The target is a bacterial HIT domain-containing protein, from the family named for its histidine triad motif. The site is a patch where several loops meet helical segments, and the binder is a 113-residue nanobody.

Target sequence: MEKDNDCLYCQRNELQKSLMIEVCDLSASALFLFKEQSHPGRCVVAYKDHVNELFELSVEDRNAFMSDVCQVASAIKKAFGATKINYGAYSDKLAHLHFHIVPKYKNEFEFGGVFEMNPQKIFLSEDAYAEVISKIKANL

Starting nanobody: QVQLVESGGGLVQPGRSLRLSCAASGYTISGATNAWYRQAPGKQRELVASIFPGGITNYADSVKGRFTISRDNGKNTVYLQMNSLKPEDTAVYYCNVGRRKYWGQGTQVTVSS

Backbone model:
Amino acid sequence: MEKDNDCLYCQRNELQKSLMIEVCDLSASALFLFKEQSHPGRCVVAYKDHVNELFELSVEDRNAFMSDVCQVASAIKKAFGATKINYGAYSDKLAHLHFHIVPKYKNEFEFGGVFEMNPQKIFLSEDAYAEVISKIKANL
Amino acid sequence: QVQLVESGGGLVQPGRSLRLSCAASGYTISGATNAWYRQAPGKQRELVASIFPGGITNYADSVKGRFTISRDNGKNTVYLQMNSLKPEDTAVYYCNVGRRKYWGQGTQVTVSS
């Protein structure tokens, strides 16, 4: 397994904890709740090892990772009634292979457009984060 | 055309309760995030409470335990129940739907002896 000392996903360091909350491990990845919740239920799914590009994975490993992505997307859609899920793997600054899984709701913020990486500063109480996580896990 | 009409504001004594309503037309609230914001004179508008798709609620620390956000999908209306009101709760309260997309004109809440 490949790890990188400067990677927040590999180290699960204070920077990682400032941006997201650890939810659980999946078959081939780790699931995080993004702390900024302008899109309620927005998560990050990060591959278990430090891999830079999706194409570096074998067919089998890539299928396992994308199965995890699909599982999370389905759970979020069910938990929150999202109209659509947006998927983004934007790794210019954080090379470790990950997807943002962004639920969008008809007639709400950014529906019909491209989601921002750090849109508005909407943060939840600790109790609300716990409830969001519980609803997602219940539908995994 | 989306319209949000707030009502239920007024002048009340500390420790009393008020219930704010926000009736929406031209927009279905049930699948959306609904929120209440407030703005006191000379201060920035601040989030008071949100209710998310799926029914999860979120509150500012200053109102937690005293205020309750709810909605009635049949009436397409969002509520804010405000208990144990304090002078610090004095502000114009704004209904918001669609993550800051649509705003009402506001209703004044004044908590004073």

All structures and binding changes here were computed, not measured. Numbering runs sequentially along each chain, without an antibody scheme. Each mutant was made from the working design, the best nanobody so far.

The first mutant changed Asn58 to His and Arg99 to Tyr. Asn58, in CDR2, had hydrogen-bonded to target Ser125 and rested on Leu124 and Ala128, while Arg99, in CDR3, bonded to the backbone of target Ser38 and lay against Phe109. The pair was predicted to reduce affinity. No reliable binding geometry emerged, leaving the cause open.

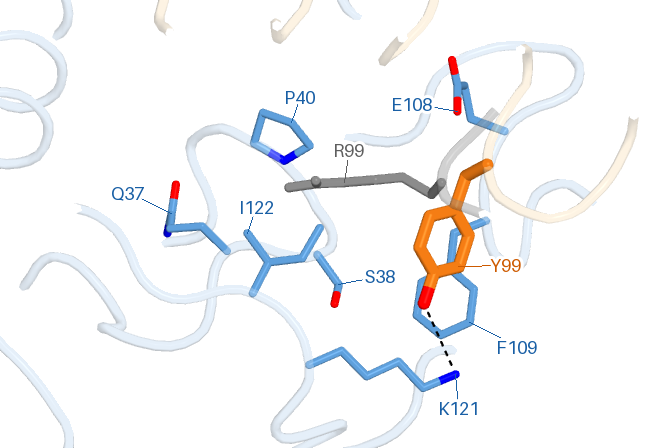
Arg99 to Tyr, with the old side chain gray, the new one orange, and target residues including Ser38 and Phe109 blue. Each close-up shows one of several predicted models, with close polar atoms joined by dashes; the text follows the consensus of the predictions, so the two can differ.

Next came Pro53 to Phe and Gly98 to Asn. The proline had sat against target Tyr105, and the glycine grazed target Glu108. With these substitutions, predicted binding weakened. The complex was too uncertain to inspect, though added bulk at either position might have caused crowding.

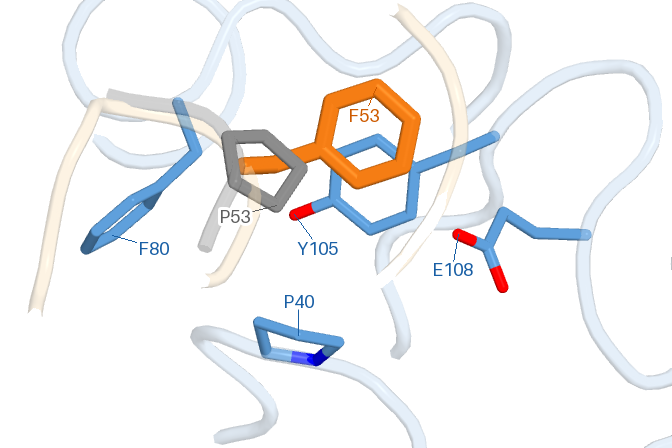
Pro53 to Phe, near target Pro40, Phe80 and Tyr105.

Another mutant combined Gly54 to Ser, Ile56 to Leu and Tyr59 to Arg. Gly54's backbone had bonded to target Lys135, Ile56 nestled among target Phe80, Ala128, Glu131, Val132 and Lys135, and Tyr59 skimmed target Ser125. The modelled interaction suffered, with no dependable pose. That helical surface may prefer isoleucine's branching to leucine's.

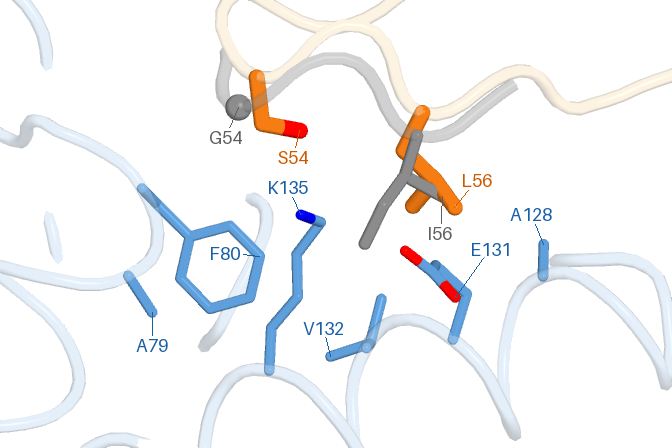
Ile56 to Leu and Gly54 to Ser, beside target Phe80, Val132 and Lys135.

Thr33 to Asn, Phe52 to Glu and Asn58 to Thr followed. Thr33, in CDR1, had hydrogen-bonded to target Glu108, Phe52 covered target Pro40 and Leu124, and Asn58 held target Ser125. The combination lowered computed affinity. Its placement was unclear, but a charge on a hydrophobic patch was plausibly costly.

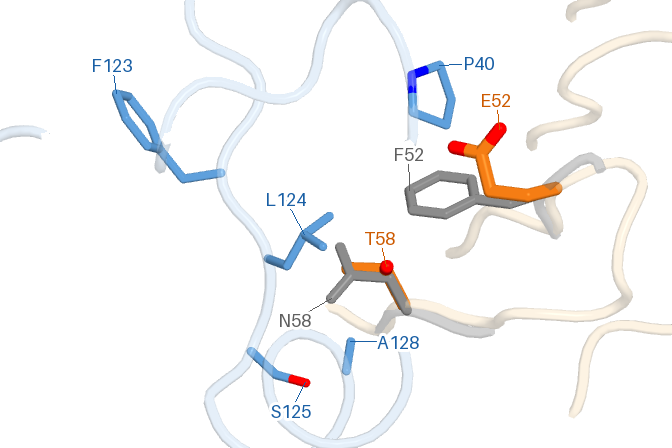
Asn58 to Thr and Phe52 to Glu, overlaid on the earlier pose near target Pro40, Leu124 and Ser125.

Ala32 to Gly was paired with Arg99 to Val. Ala32 had leaned on target Glu108, and Arg99 on target Ser38 and Phe109. Predicted binding improved greatly, and this became the working design. Val99 packed against target Phe109, Lys121 and Ile122, while Gly32 only brushed Glu108. Binder Tyr27 gained a hydrogen bond to target Glu108 as Thr33's side chain lost its own, and binder Arg100 bonded to the backbone of target Lys121. A compact hydrophobe may fit between these loops better than arginine or tyrosine, though the glycine could share the credit.

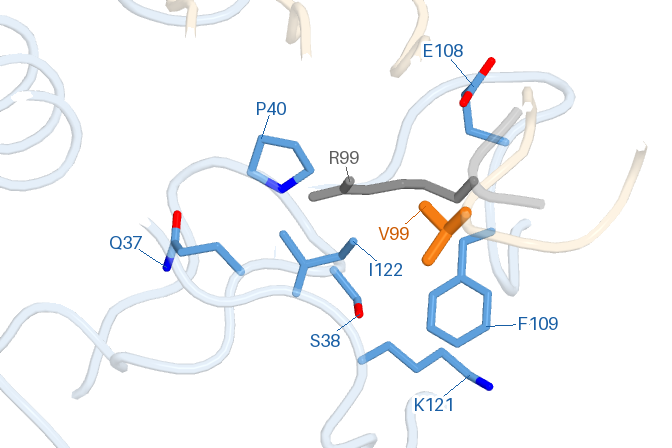
Arg99 to Val, among target Ser38, Phe109, Lys121 and Ile122.

On that background came Pro53 to Gln, Gly54 to Trp and Asn58 to Ile. On the target, the proline had touched Pro40 and Tyr105, the glycine Lys135, and the asparagine Ser125 and its neighbors. The computed interaction suffered badly, and no trustworthy complex formed. Isoleucine cannot make side-chain hydrogen bonds, and tryptophan may have lacked room.

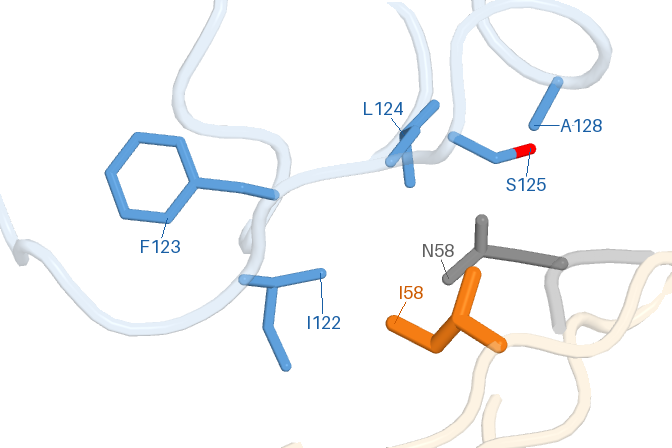
Asn58 to Ile, beside target Leu124, Ser125 and Ala128.

The next mutant carried Gly32 to His, Thr33 to His and Pro53 to Val. Gly32 had bordered target Glu108, Thr33 bonded to it through its own backbone, and Pro53 met target Pro40 and Tyr105. The set was predicted to cut affinity sharply. With no credible pose, crowding by the histidines was only a guess.

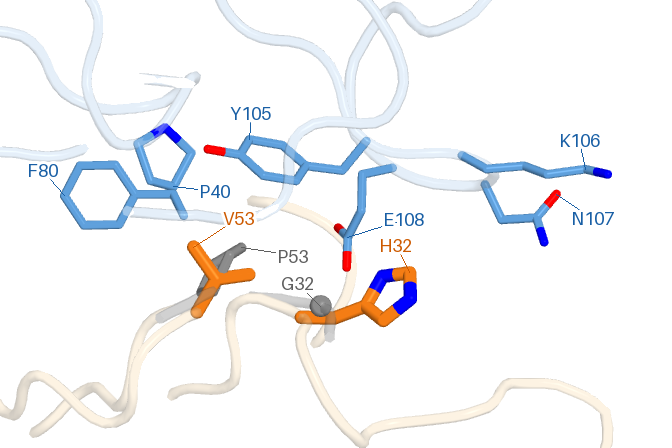
Pro53 to Val and Gly32 to His, near target Pro40, Tyr105 and Glu108.

Thr33 to Lys, Ile56 to Phe and Tyr59 to Trp altered the threonine at target Glu108, the isoleucine on target Glu131, Val132 and Lys135, and the tyrosine near target Ser125. Modelled binding weakened greatly. The geometry was unresolved, although a rigid ring at binder position 56 may have sat poorly against the helix.

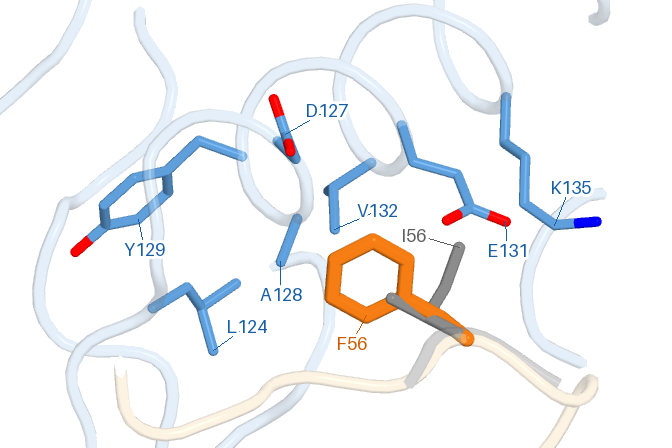
Ile56 to Phe, overlaid on the earlier pose beside target Glu131, Val132 and Lys135.

Gly54 to Ala and Asn58 to Asp replaced the residues hydrogen-bonded to target Lys135 and Ser125, respectively. The predicted interaction benefited, and both substitutions were carried forward. Ala54 traded the backbone bond for packing against target Phe80 and Lys135, while Asp58 kept the Ser125 bonds. The methyl perhaps filled a small hydrophobic gap while aspartate preserved asparagine's shape, but their effects were not separated.

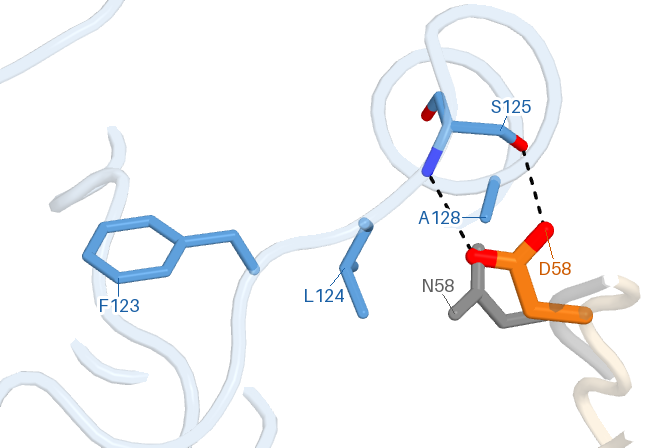
Asn58 to Asp, next to target Leu124, Ser125 and Ala128.

Then came Phe52 to Trp, Pro53 to Ala and Asp58 to Asn. Phe52 had been resting on target Ile122 and Leu124, Pro53 on target Pro40 and Tyr105, and Asp58 on target Ser125 and Ala128. The trio enhanced predicted affinity and became the working design. Trp52 spread across target Gln37, Pro40, Gly41, Phe80, Leu124 and Val132. Ala53 made little contact, Asn58 regained target Leu124, and binder Gly98 formed a backbone-to-backbone hydrogen bond with target Phe109, though binder Arg100 lost its bond to Lys121. The larger ring probably filled the space between loops and helices, perhaps with room ceded by the alanine.

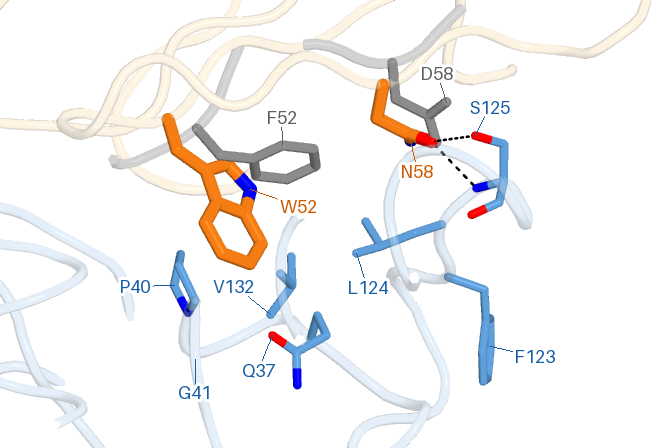
Phe52 to Trp and Asp58 to Asn, with target Pro40, Leu124, Ser125 and Val132.

Ala54 to Val and Asn58 to His changed the methyl against target Phe80 and the amide bonded to target Ser125. With this pair, computed binding fell steeply, and the nanobody could not be placed with confidence. Histidine at 58 had now featured in two setbacks, hinting at a poor fit, though valine may also have been too bulky.

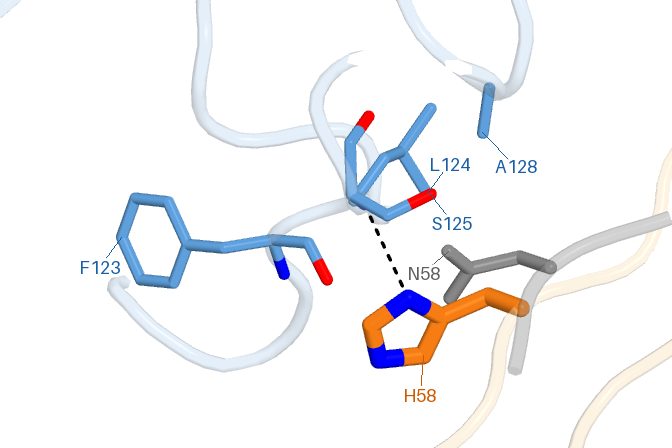
Asn58 to His, beside target Leu124, Ser125 and Ala128.

Trp52 to Ile and Tyr59 to Arg swapped out the broadly packed indole and the tyrosine skirting target Ser125. The modelled interaction suffered. Ile52 reached only target Pro40 and Leu124, and Arg59 stayed peripheral. Binder Ala53 picked up packing on target Pro40, Phe80 and Tyr105, but binder Gly98 lost its backbone bond. The shrunken footprint at 52 was the likelier cause.

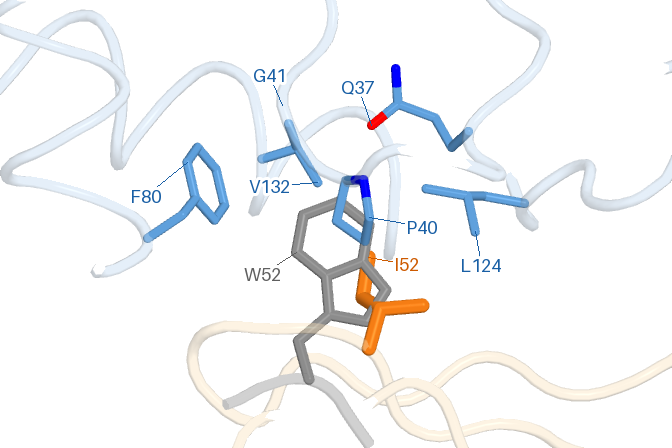
Trp52 to Ile, among target Pro40, Phe80, Leu124 and Val132.

Gly32 to Val and Lys101 to Leu involved residues that had only grazed the target loop around Glu108. The change was predicted to reduce affinity. Val32 settled against target Asn107 and Glu108, and Leu101 against Glu108 and Phe109. Binder Tyr27 shifted its hydrogen bond from target Glu108 to the Asn107 backbone, while binder Thr33 regained its side-chain bond to Glu108. This echoed the starting arrangement, suggesting that the extra packing displaced a better polar network.

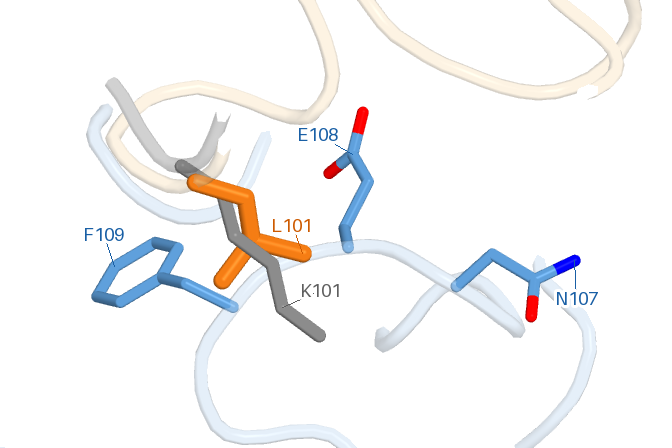
Lys101 to Leu, near target Asn107, Glu108 and Phe109.

Thr57 to Val and Tyr59 to Phe removed hydroxyls from residues in glancing contact with target Ala128 and Ser125, respectively. Predicted binding held about steady, and the working design stood. Both replacements remained marginal, so those hydroxyls probably contributed little.

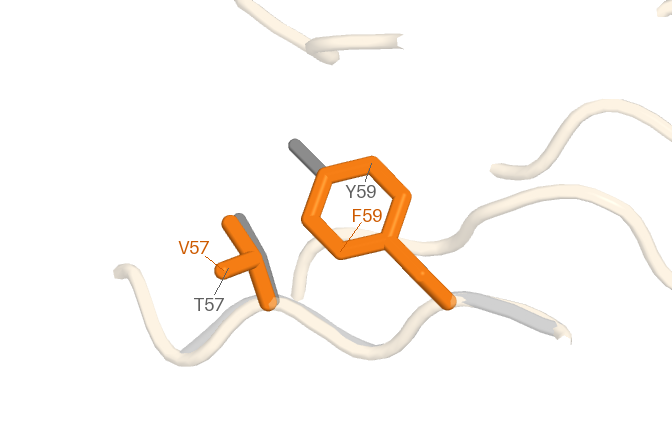
Thr57 to Val and Tyr59 to Phe, with no target residue close enough to draw.

Ala53 to Arg and Ala54 to Ser both lay by target Phe80, which Ala53 had brushed and Ala54 had pressed against. The computed interaction was essentially unaffected, and neither was kept. Arg53 scarcely reached target Phe80 and Gly81, while Ser54 packed against Phe80 and Lys135. Serine was apparently small enough to stand in for alanine.

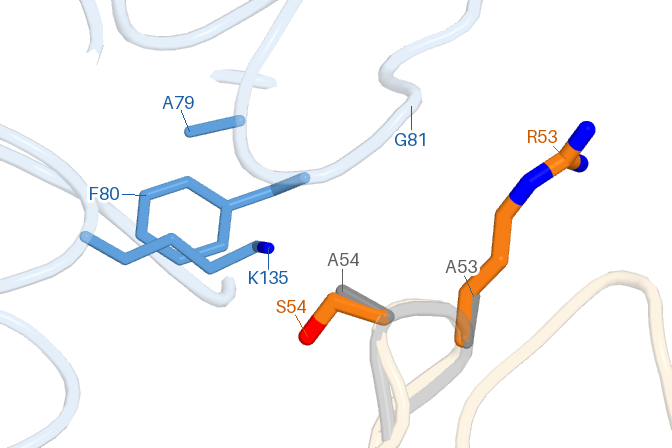
Ala54 to Ser and Ala53 to Arg, near target Phe80, Gly81 and Lys135.

Tyr27 to Phe came with Ile56 to Leu and Thr57 to Tyr. Tyr27 had hydrogen-bonded to target Glu108, Ile56 lay on target Phe80, Glu131, Val132 and Lys135, and Thr57 skimmed target Ala128. A large loss of affinity was predicted, without a reliable structure. Losing Tyr27's hydroxyl or reshaping position 56 could each have contributed.

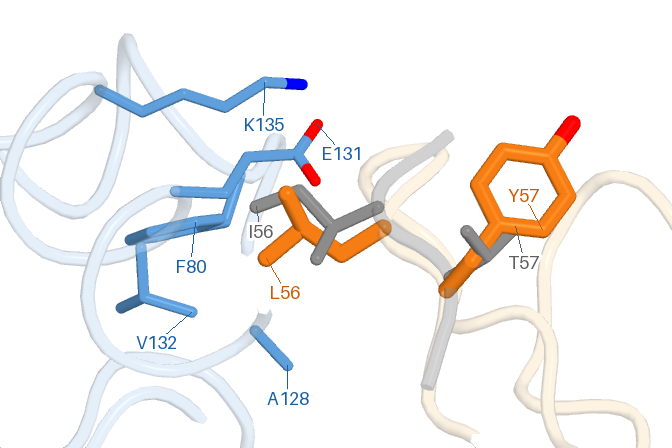
Ile56 to Leu and Thr57 to Tyr, beside target Ala128, Glu131, Val132 and Lys135.

The best design overall carried Ala32 to Gly, Phe52 to Trp, Pro53 to Ala, Gly54 to Ala and Arg99 to Val. It was predicted to bind far better than the start, with a confidently modelled interface that included a salt bridge from framework Lys64 to target Asp127.

Final nanobody: QVQLVESGGGLVQPGRSLRLSCAASGYTISGGTNAWYRQAPGKQRELVASIWAAGITNYADSVKGRFTISRDNGKNTVYLQMNSLKPEDTAVYYCNVGVRKYWGQGTQVTVSS

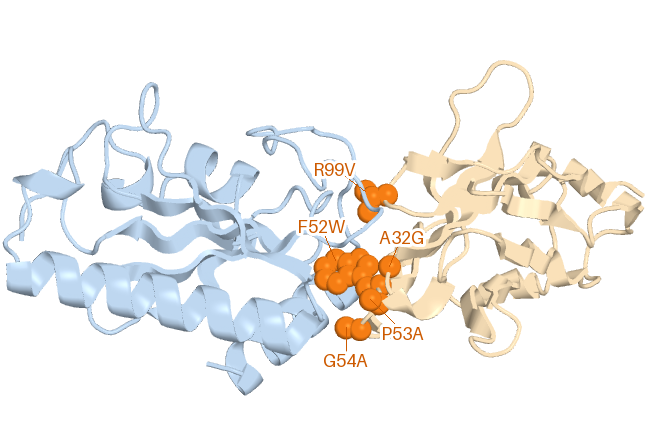
The final complex, target pale blue and binder pale orange, with side chains that differ from the start as orange spheres.

Against this target, the predictions favor a hydrophobic center in the binder's CDR2: a large aromatic at 52 over target Pro40, Phe80 and Leu124, a small residue at 54, and isoleucine at 56 against the helices. They favor asparagine or aspartate at binder position 58, bonding to target Ser125, and a compact hydrophobe at 99 against target Phe109. In CDR1, they prefer Tyr27's hydroxyl and Thr33's backbone engaging target Glu108, with glycine at 32.

Binder positions 57 and 59 tolerated conservative changes, and 53 accepted alanine or arginine alongside Trp52. The predictions discourage a charged or smaller residue at 52, bulk at 32 or 54, a different shape at 56, and histidine, threonine or isoleucine at 58. Because every mutant combined substitutions, each of these preferences remains an inference.